# Designing a minibinder for a Micrococcales DUF6457 protein

The target is a DUF6457 domain-containing protein from Micrococcales.

Target sequence: MTLTPDEDSSLRHWSARLIQALQILDLEVDHEKIVQVADESLKAVGPHADAISAFIVGYAAGTASTDGRKSTQEAVHAASNKVLELCEDGESGGPDEKGWAKRAQ

Starting binder sequence: DSSDDSSSIVEAVKALLKFMKEMKEDFKDESDDDDSKIKWLAKIILVFFLGFYIAKNNPDASDEELSEILDAVIDFLES

Modelled complex:
Amino acid sequence: MTLTPDEDSSLRHWSARLIQALQILDLEVDHEKIVQVADESLKAVGPHADAISAFIVGYAAGTASTDGRKSTQEAVHAASNKVLELCEDGESGGPDEKGWAKRAQ
Amino acid sequence: DSSDDSSSIVEAVKALLKFMKEMKEDFKDESDDDDSKIKWLAKIILVFFLGFYIAKNNPDASDEELSEILDAVIDFLES
């Protein structure tokens, strides 16, 4: 998914407010990658898969930042690829979004 | 191990979601747009930052705790 310049600007301002509110240090945000993962998850799996995927990607990025071993971009890419693989497998075995939430429980 | 402070983590996330609810309402006022794409984009970015924040502050969270948090996030986004 490609962001228009206006959408990109709006998301940058939103991110800056969130970064300040959450007191996050030194996070580079690839907005297009994050929303691409969410969009593809929603299309492949269905309702809530977009939010679940964004959460997982953010969690992976935070883990990498805490460890200081990977760039957050690498963590985002790895988590994104894992989520997309699960979406493909989930369609075969059970694409229900509730299955994901129950499993995360 | 299983006698961790899971209620503490969940309480911290609930406080954070309450704070983020106030920011979500402010974002709606600022955008003042009927464009559902930008609203969806904003929600996705918010959830990303919540995941990031939780990992930074609760690196030892169990799968069960993360599931409870994710349920709360989904509830929040639907409210």

All structures and outcomes here are computed predictions, not measurements.

## Trial 1: M20L and A55G

With M20L and A55G, predicted affinity rises over the starting design. In helix 1, binder M20 rests against target L18, while leucine only grazes L18, A21 and L22. In helix 2, binder A55 presses on target Y59 and G62, which glycine only brushes, and binder G51 gains a backbone hydrogen bond to target Y59. Removing the methyl group may let the helices settle closer, though neither mutation is tested alone. Both enter the working design.

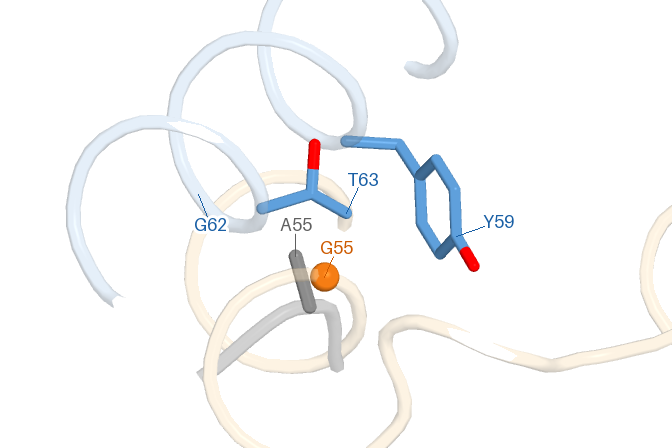
A55G beside target Y59, G62 and T63, with the old side chain gray, the new residue orange and target residues blue. These views use one predicted model apiece and draw its polar contacts as dashes; the text goes by what most predictions agree on, which may be fewer bonds.

## Trial 2: F27L and P59L

The F27L and P59L variant ranks lower than the working design. In helix 1, leucine keeps little of binder F27's contact with target W14. Binder P59, in a loop, touches target T63 and hydrogen-bonds through its backbone to Y59, whereas leucine finds no lasting partner. Binder N58 also loses its bond to target Y59. Either site could account for the decline, and neither mutation is kept.

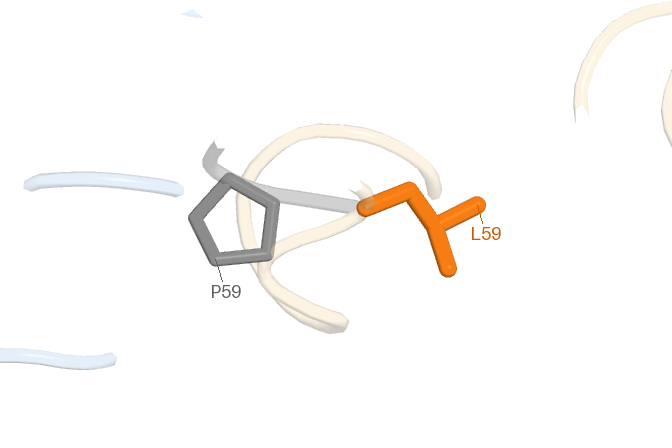
P59L, with the old binder overlaid on the new pose and no target residue near enough to draw.

## Trial 3: K56R and L77G

K56R and L77G leave predicted affinity about the same. In helix 2, arginine stays against target G62 and exchanges binder K56's backbone hydrogen bond to target T66 for a salt bridge with D26 and a hydrogen bond to S65. In helix 3, glycine removes binder L77's faint contact with target A51. The new polar contacts bring no net benefit in this pairing, so the working design stands.

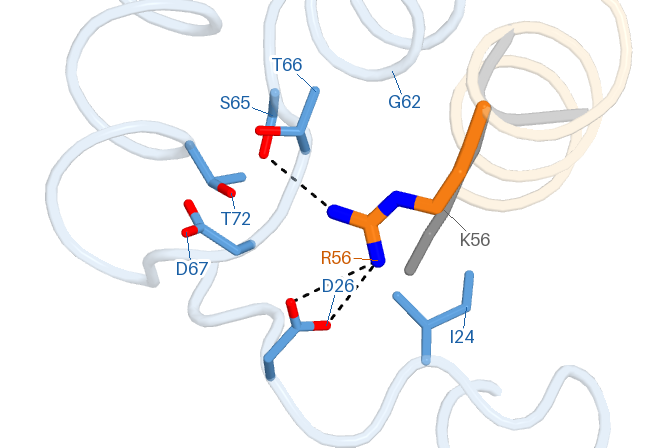
K56R among target D26, G62, S65 and T66.

## Trial 4: L41F and D63Q

Combining L41F with D63Q hardly moves the ranking. Binder L41, in helix 2, lies against target L3, E7, L11 and V35. Phenylalanine keeps these neighbors and reaches M1, suggesting that this largely nonpolar patch has room for a ring. In helix 3, glutamine loses binder D63's marginal contact with target E97. Neither mutation is carried forward.

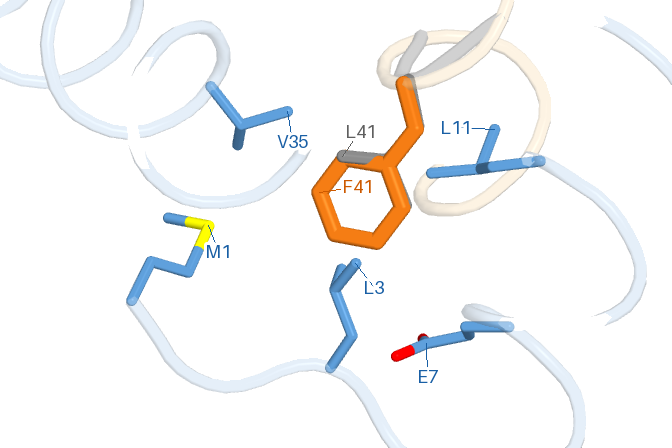
L41F with target M1, L3, E7, L11 and V35.

## Trial 5: M23E and L66M

M23E and L66M are expected to have little effect on affinity. In helix 1, binder M23 spans target W14, R17, L18 and A21. Glutamate keeps W14 and forms a salt bridge with R17, which may offset the lost nonpolar contact. In helix 3, binder L66 touches target Y59, and methionine adds F55. The working design is unchanged.

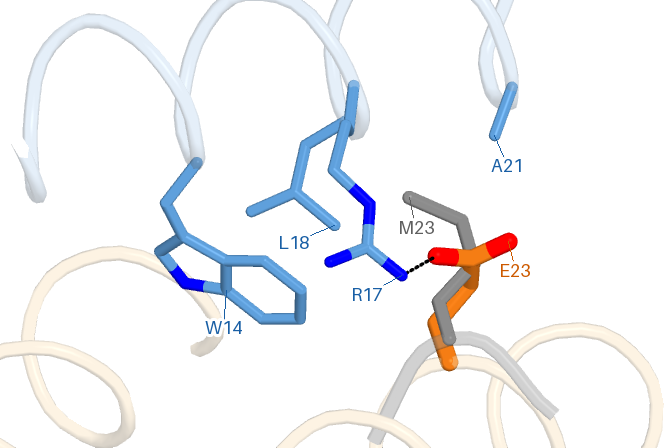
M23E facing target W14, R17, L18 and A21.

## Trial 6: F49I and A61V

Together, F49I and A61V are predicted to stabilize the complex. Binder F49, in helix 2, meets target S15, L18, I19, I24, L27 and V29, and isoleucine retains only S15, L18 and V29. However, binder F48 now reaches target L27 and V29, and binder I45 reaches target S15, so the smaller side chain may let its neighbors seat better. At binder loop position 61, valine preserves the backbone hydrogen bond to target Y59 and adds packing against it. The contributions cannot be separated, and both mutations join the working design.

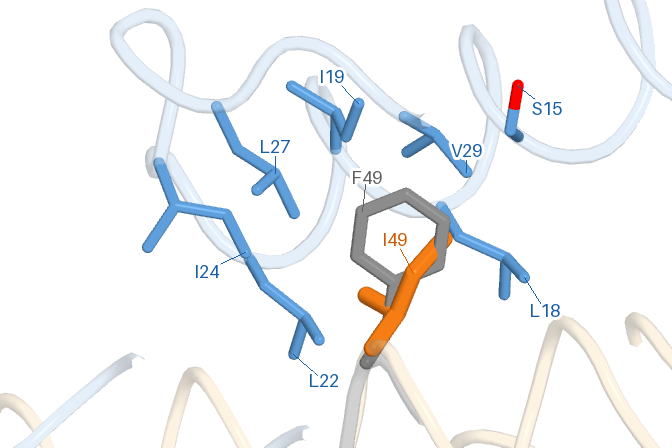
F49I amid target S15, L18, I19, I24, L27 and V29.

## Trial 7: D26W and N58M

With D26W and N58M, predicted affinity falls. Binder D26, in helix 1, only skims target R17. Tryptophan covers target H13, W14 and R17, but binder E30 loses its salt bridge to that arginine. In the loop, methionine gives up binder N58's backbone hydrogen bond to target Y59, and binder V61 loses its own. These polar losses plausibly outweigh the added packing, and the pair is dropped.

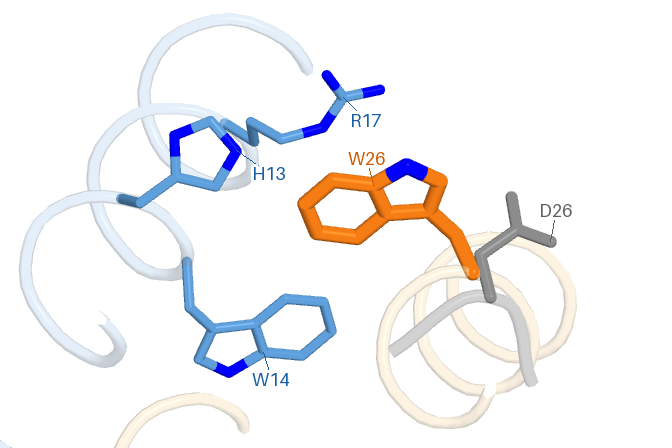
D26W alongside target H13, W14 and R17.

## Trial 8: G51L and F52S

G51L and F52S, both in helix 2, are expected to reduce affinity. Leucine contacts target F55, G58 and Y59 but lacks binder G51's backbone bond to target Y59. Binder F52 fills a site lined by target I24, L27, G58, A61, G62, S65 and T72. Serine hydrogen-bonds to the G58 backbone but packs only against L27. Crowding at one position and a cavity at the next could each contribute. Neither mutation is retained.

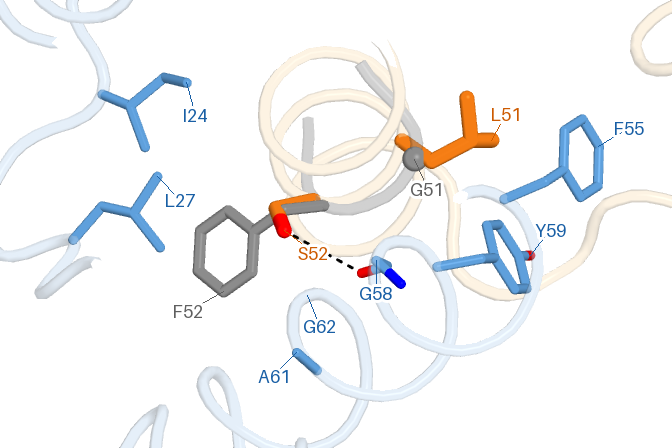
F52S and G51L near target I24, L27, F55, G58 and Y59.

## Trial 9: I45V and F52Y

The I45V and F52Y variant ranks about level with the working design. In helix 2, valine keeps binder I45's contacts with target L11, W14, S15 and H31 but falls short of I34. Tyrosine preserves the packing of binder F52 and adds hydrogen bonds to target D26 and S65. The site appears to accept either aromatic ring, but the pair is not adopted.

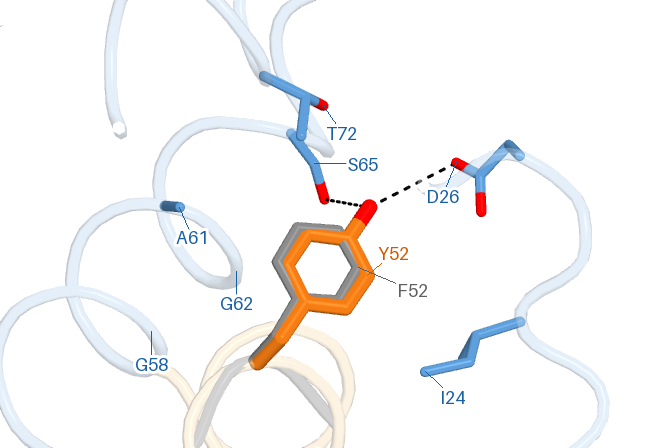
F52Y surrounded by target I24, D26, G58, G62 and S65.

## Trial 10: L46M and F48K

With L46M and F48K, the design ranks far lower. The prediction cannot place this variant reliably, so its contacts are unknown. In the working design's helix 2, L46 touches target W14 and L18, while binder F48 sits among target L27, V29, I34, A54, V57, G58 and V76. Burying lysine's charge in that nonpolar pocket is a likelier cause than the conservative methionine, though this is untested. Both are discarded.

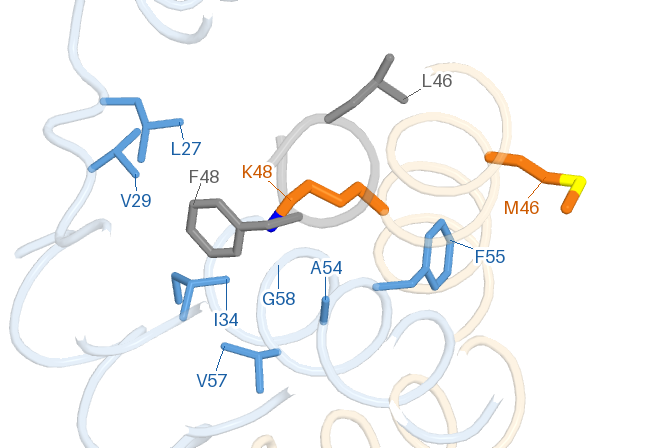
F48K and L46M overlaid on the earlier design's pose, with target L27, V29, I34, A54 and V57.

## Trial 11: D33N and A42L

D33N and A42L make no clear difference to predicted affinity. Binder loop position 33 has no persistent target contact with either side chain. In helix 2, leucine lies against target W14 and keeps the backbone hydrogen bond to it, just as binder A42 does. The extra bulk finds no new partner, and the working design stays as it is.

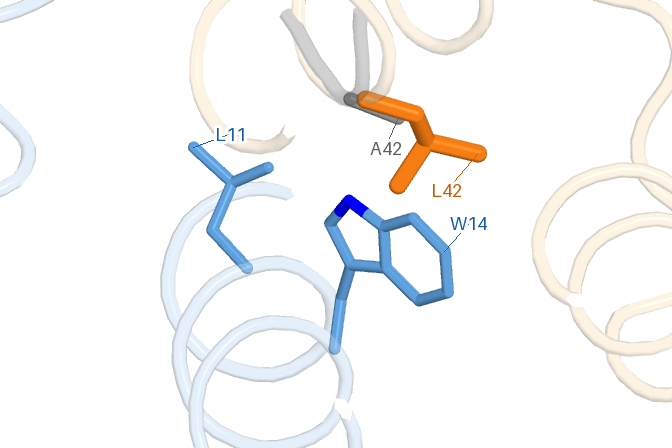
A42L next to target L11 and W14.

## Trial 12: W40Y and K56R

After W40Y and K56R, the ranking is essentially unchanged. In helix 2, tyrosine retains binder W40's hydrogen bond to target D50 but loses its contacts with M1, V35, A38 and D39. Binder K56 already pairs with target D26 in this working design. Arginine keeps that salt bridge and trades target G62 and T66 for a hydrogen bond to S65. K56R again seems tolerated, but neither mutation is kept.

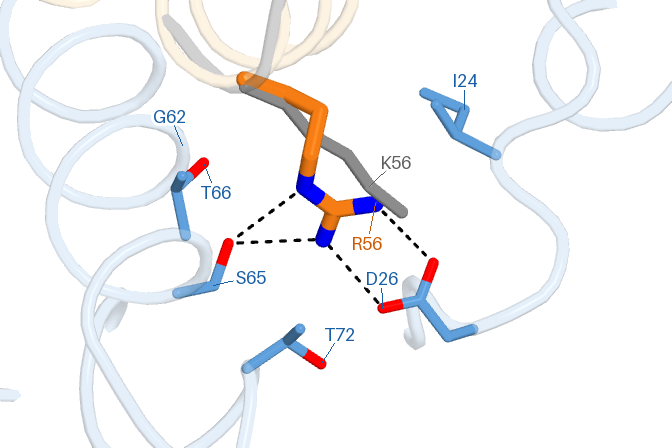
K56R with target D26, G62, S65 and T66.

## Trial 13: V47T and G51V

V47T and G51V are predicted to destabilize the complex severely. In helix 2, binder V47 contacts target A51, A54 and F55, while the more polar threonine holds only A54. Valine at binder position 51 meets target F55, G58 and Y59 and loses the backbone bond to Y59, as leucine does in trial 8. This suggests that the close approach favors glycine, although both trials include another mutation. The pair is set aside.

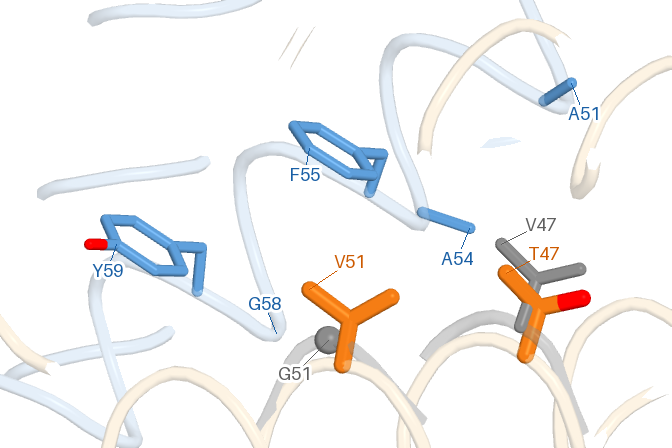
G51V and V47T opposite target A51, A54, F55, G58 and Y59.

## Trial 14: L16D and I69Q

With L16D and I69Q, predicted affinity falls sharply. In helix 1, aspartate still touches target L22, as binder L16 does, but puts a charge against a nonpolar side chain. In helix 3, glutamine keeps only a trace of binder I69's contact with target F55. These modest contact changes do not explain so large a fall; the polar residues may also disturb the binder's own core. Neither is carried forward.

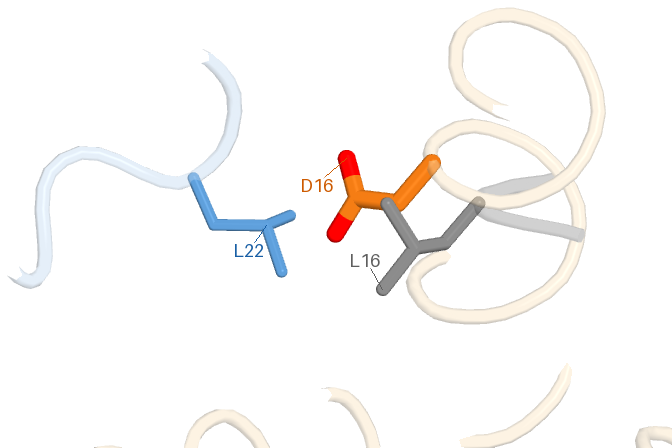
L16D beside target L22.

## Trial 15: Y53R and L70Y

Y53R and L70Y are expected to reduce affinity. In helix 2, arginine keeps binder Y53's contact with target L22, bonds to its backbone and reaches I24. In helix 3, tyrosine keeps binder L70's contacts with target I52 and F55, adding A51 and a hydrogen bond to the I52 backbone. Elsewhere, binder V61 loses its bond to target Y59 and binder I74 leaves target H48, so the local gains may cost overall fit. The working design stands.

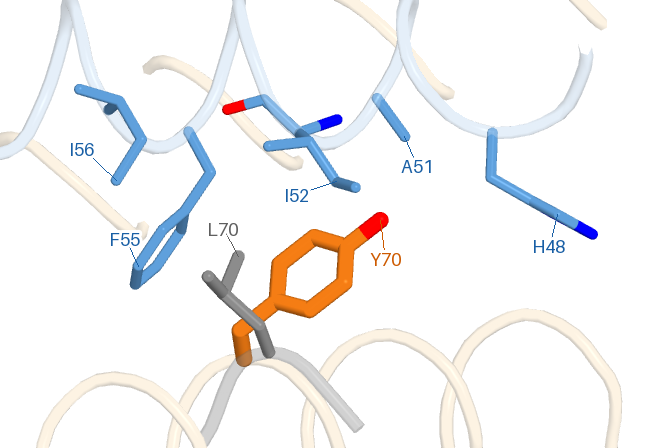
L70Y among target H48, A51, I52, F55 and I56.

## Trial 16: L16S and G55E

The L16S and G55E variant ranks far lower. No dependable bound arrangement emerges, leaving only the old contacts to interpret. Serine would remove the nonpolar side chain with which helix 1 meets target L22. Binder G55, in helix 2, lies close to target Y59, G62, T63 and T66, where glutamate probably lacks room. Either mutation could be responsible, and both are dropped.

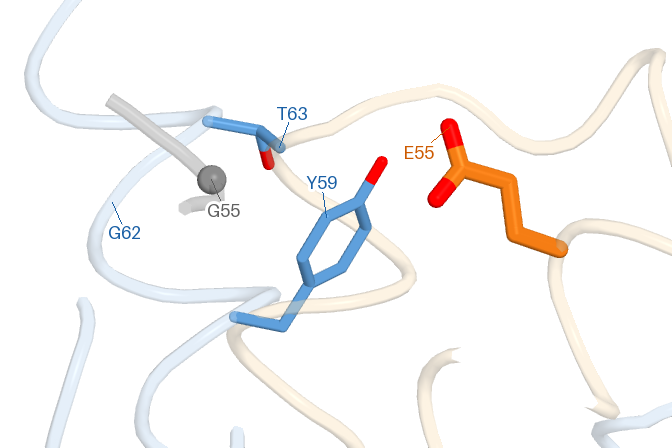
G55E overlaid on the earlier design's pose, with target Y59, G62 and T63.

## The final design: M20L, F49I, A55G and A61V

The best design is the one from trial 6. It ranks higher than the start, and its interface is predicted with confidence.

Final binder sequence: DSSDDSSSIVEAVKALLKFLKEMKEDFKDESDDDDSKIKWLAKIILVFILGFYIGKNNPDVSDEELSEILDAVIDFLES

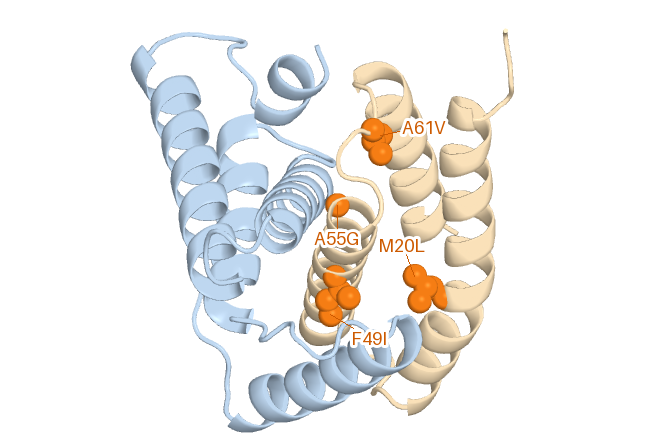
The whole final complex, with the target pale blue, the binder pale orange and side chains that differ from the start as orange spheres.

## What this target wants from a binder

The predictions favor a largely nonpolar helix 2 at the center of the interface, though paired mutations make each positional preference an inference. Binder F48 fills the hydrophobic pocket around target I34 and V57, supported by binder L41, I45 and V47. Binder position 52 suits an aromatic ring, either phenylalanine or tyrosine, while isoleucine suffices at 49. Glycine is favored at binder 51 and 55, where the helix passes close to target Y59.

Around this center, the models favor nonpolar binder residues at 16 against target L22, at 27 against target W14, and at 69 and 70 against target F55. They also favor keeping the backbone hydrogen bonds from binder N58, P59 and V61 to target Y59. Binder positions 23, 40, 41, 42 and 56 appear more permissive.

The predictions argue against charge at binder 16 or 48, bulk at 51 or 55, a small polar residue at 52, and larger side chains that gain local contacts while loosening the loop's hold on target Y59.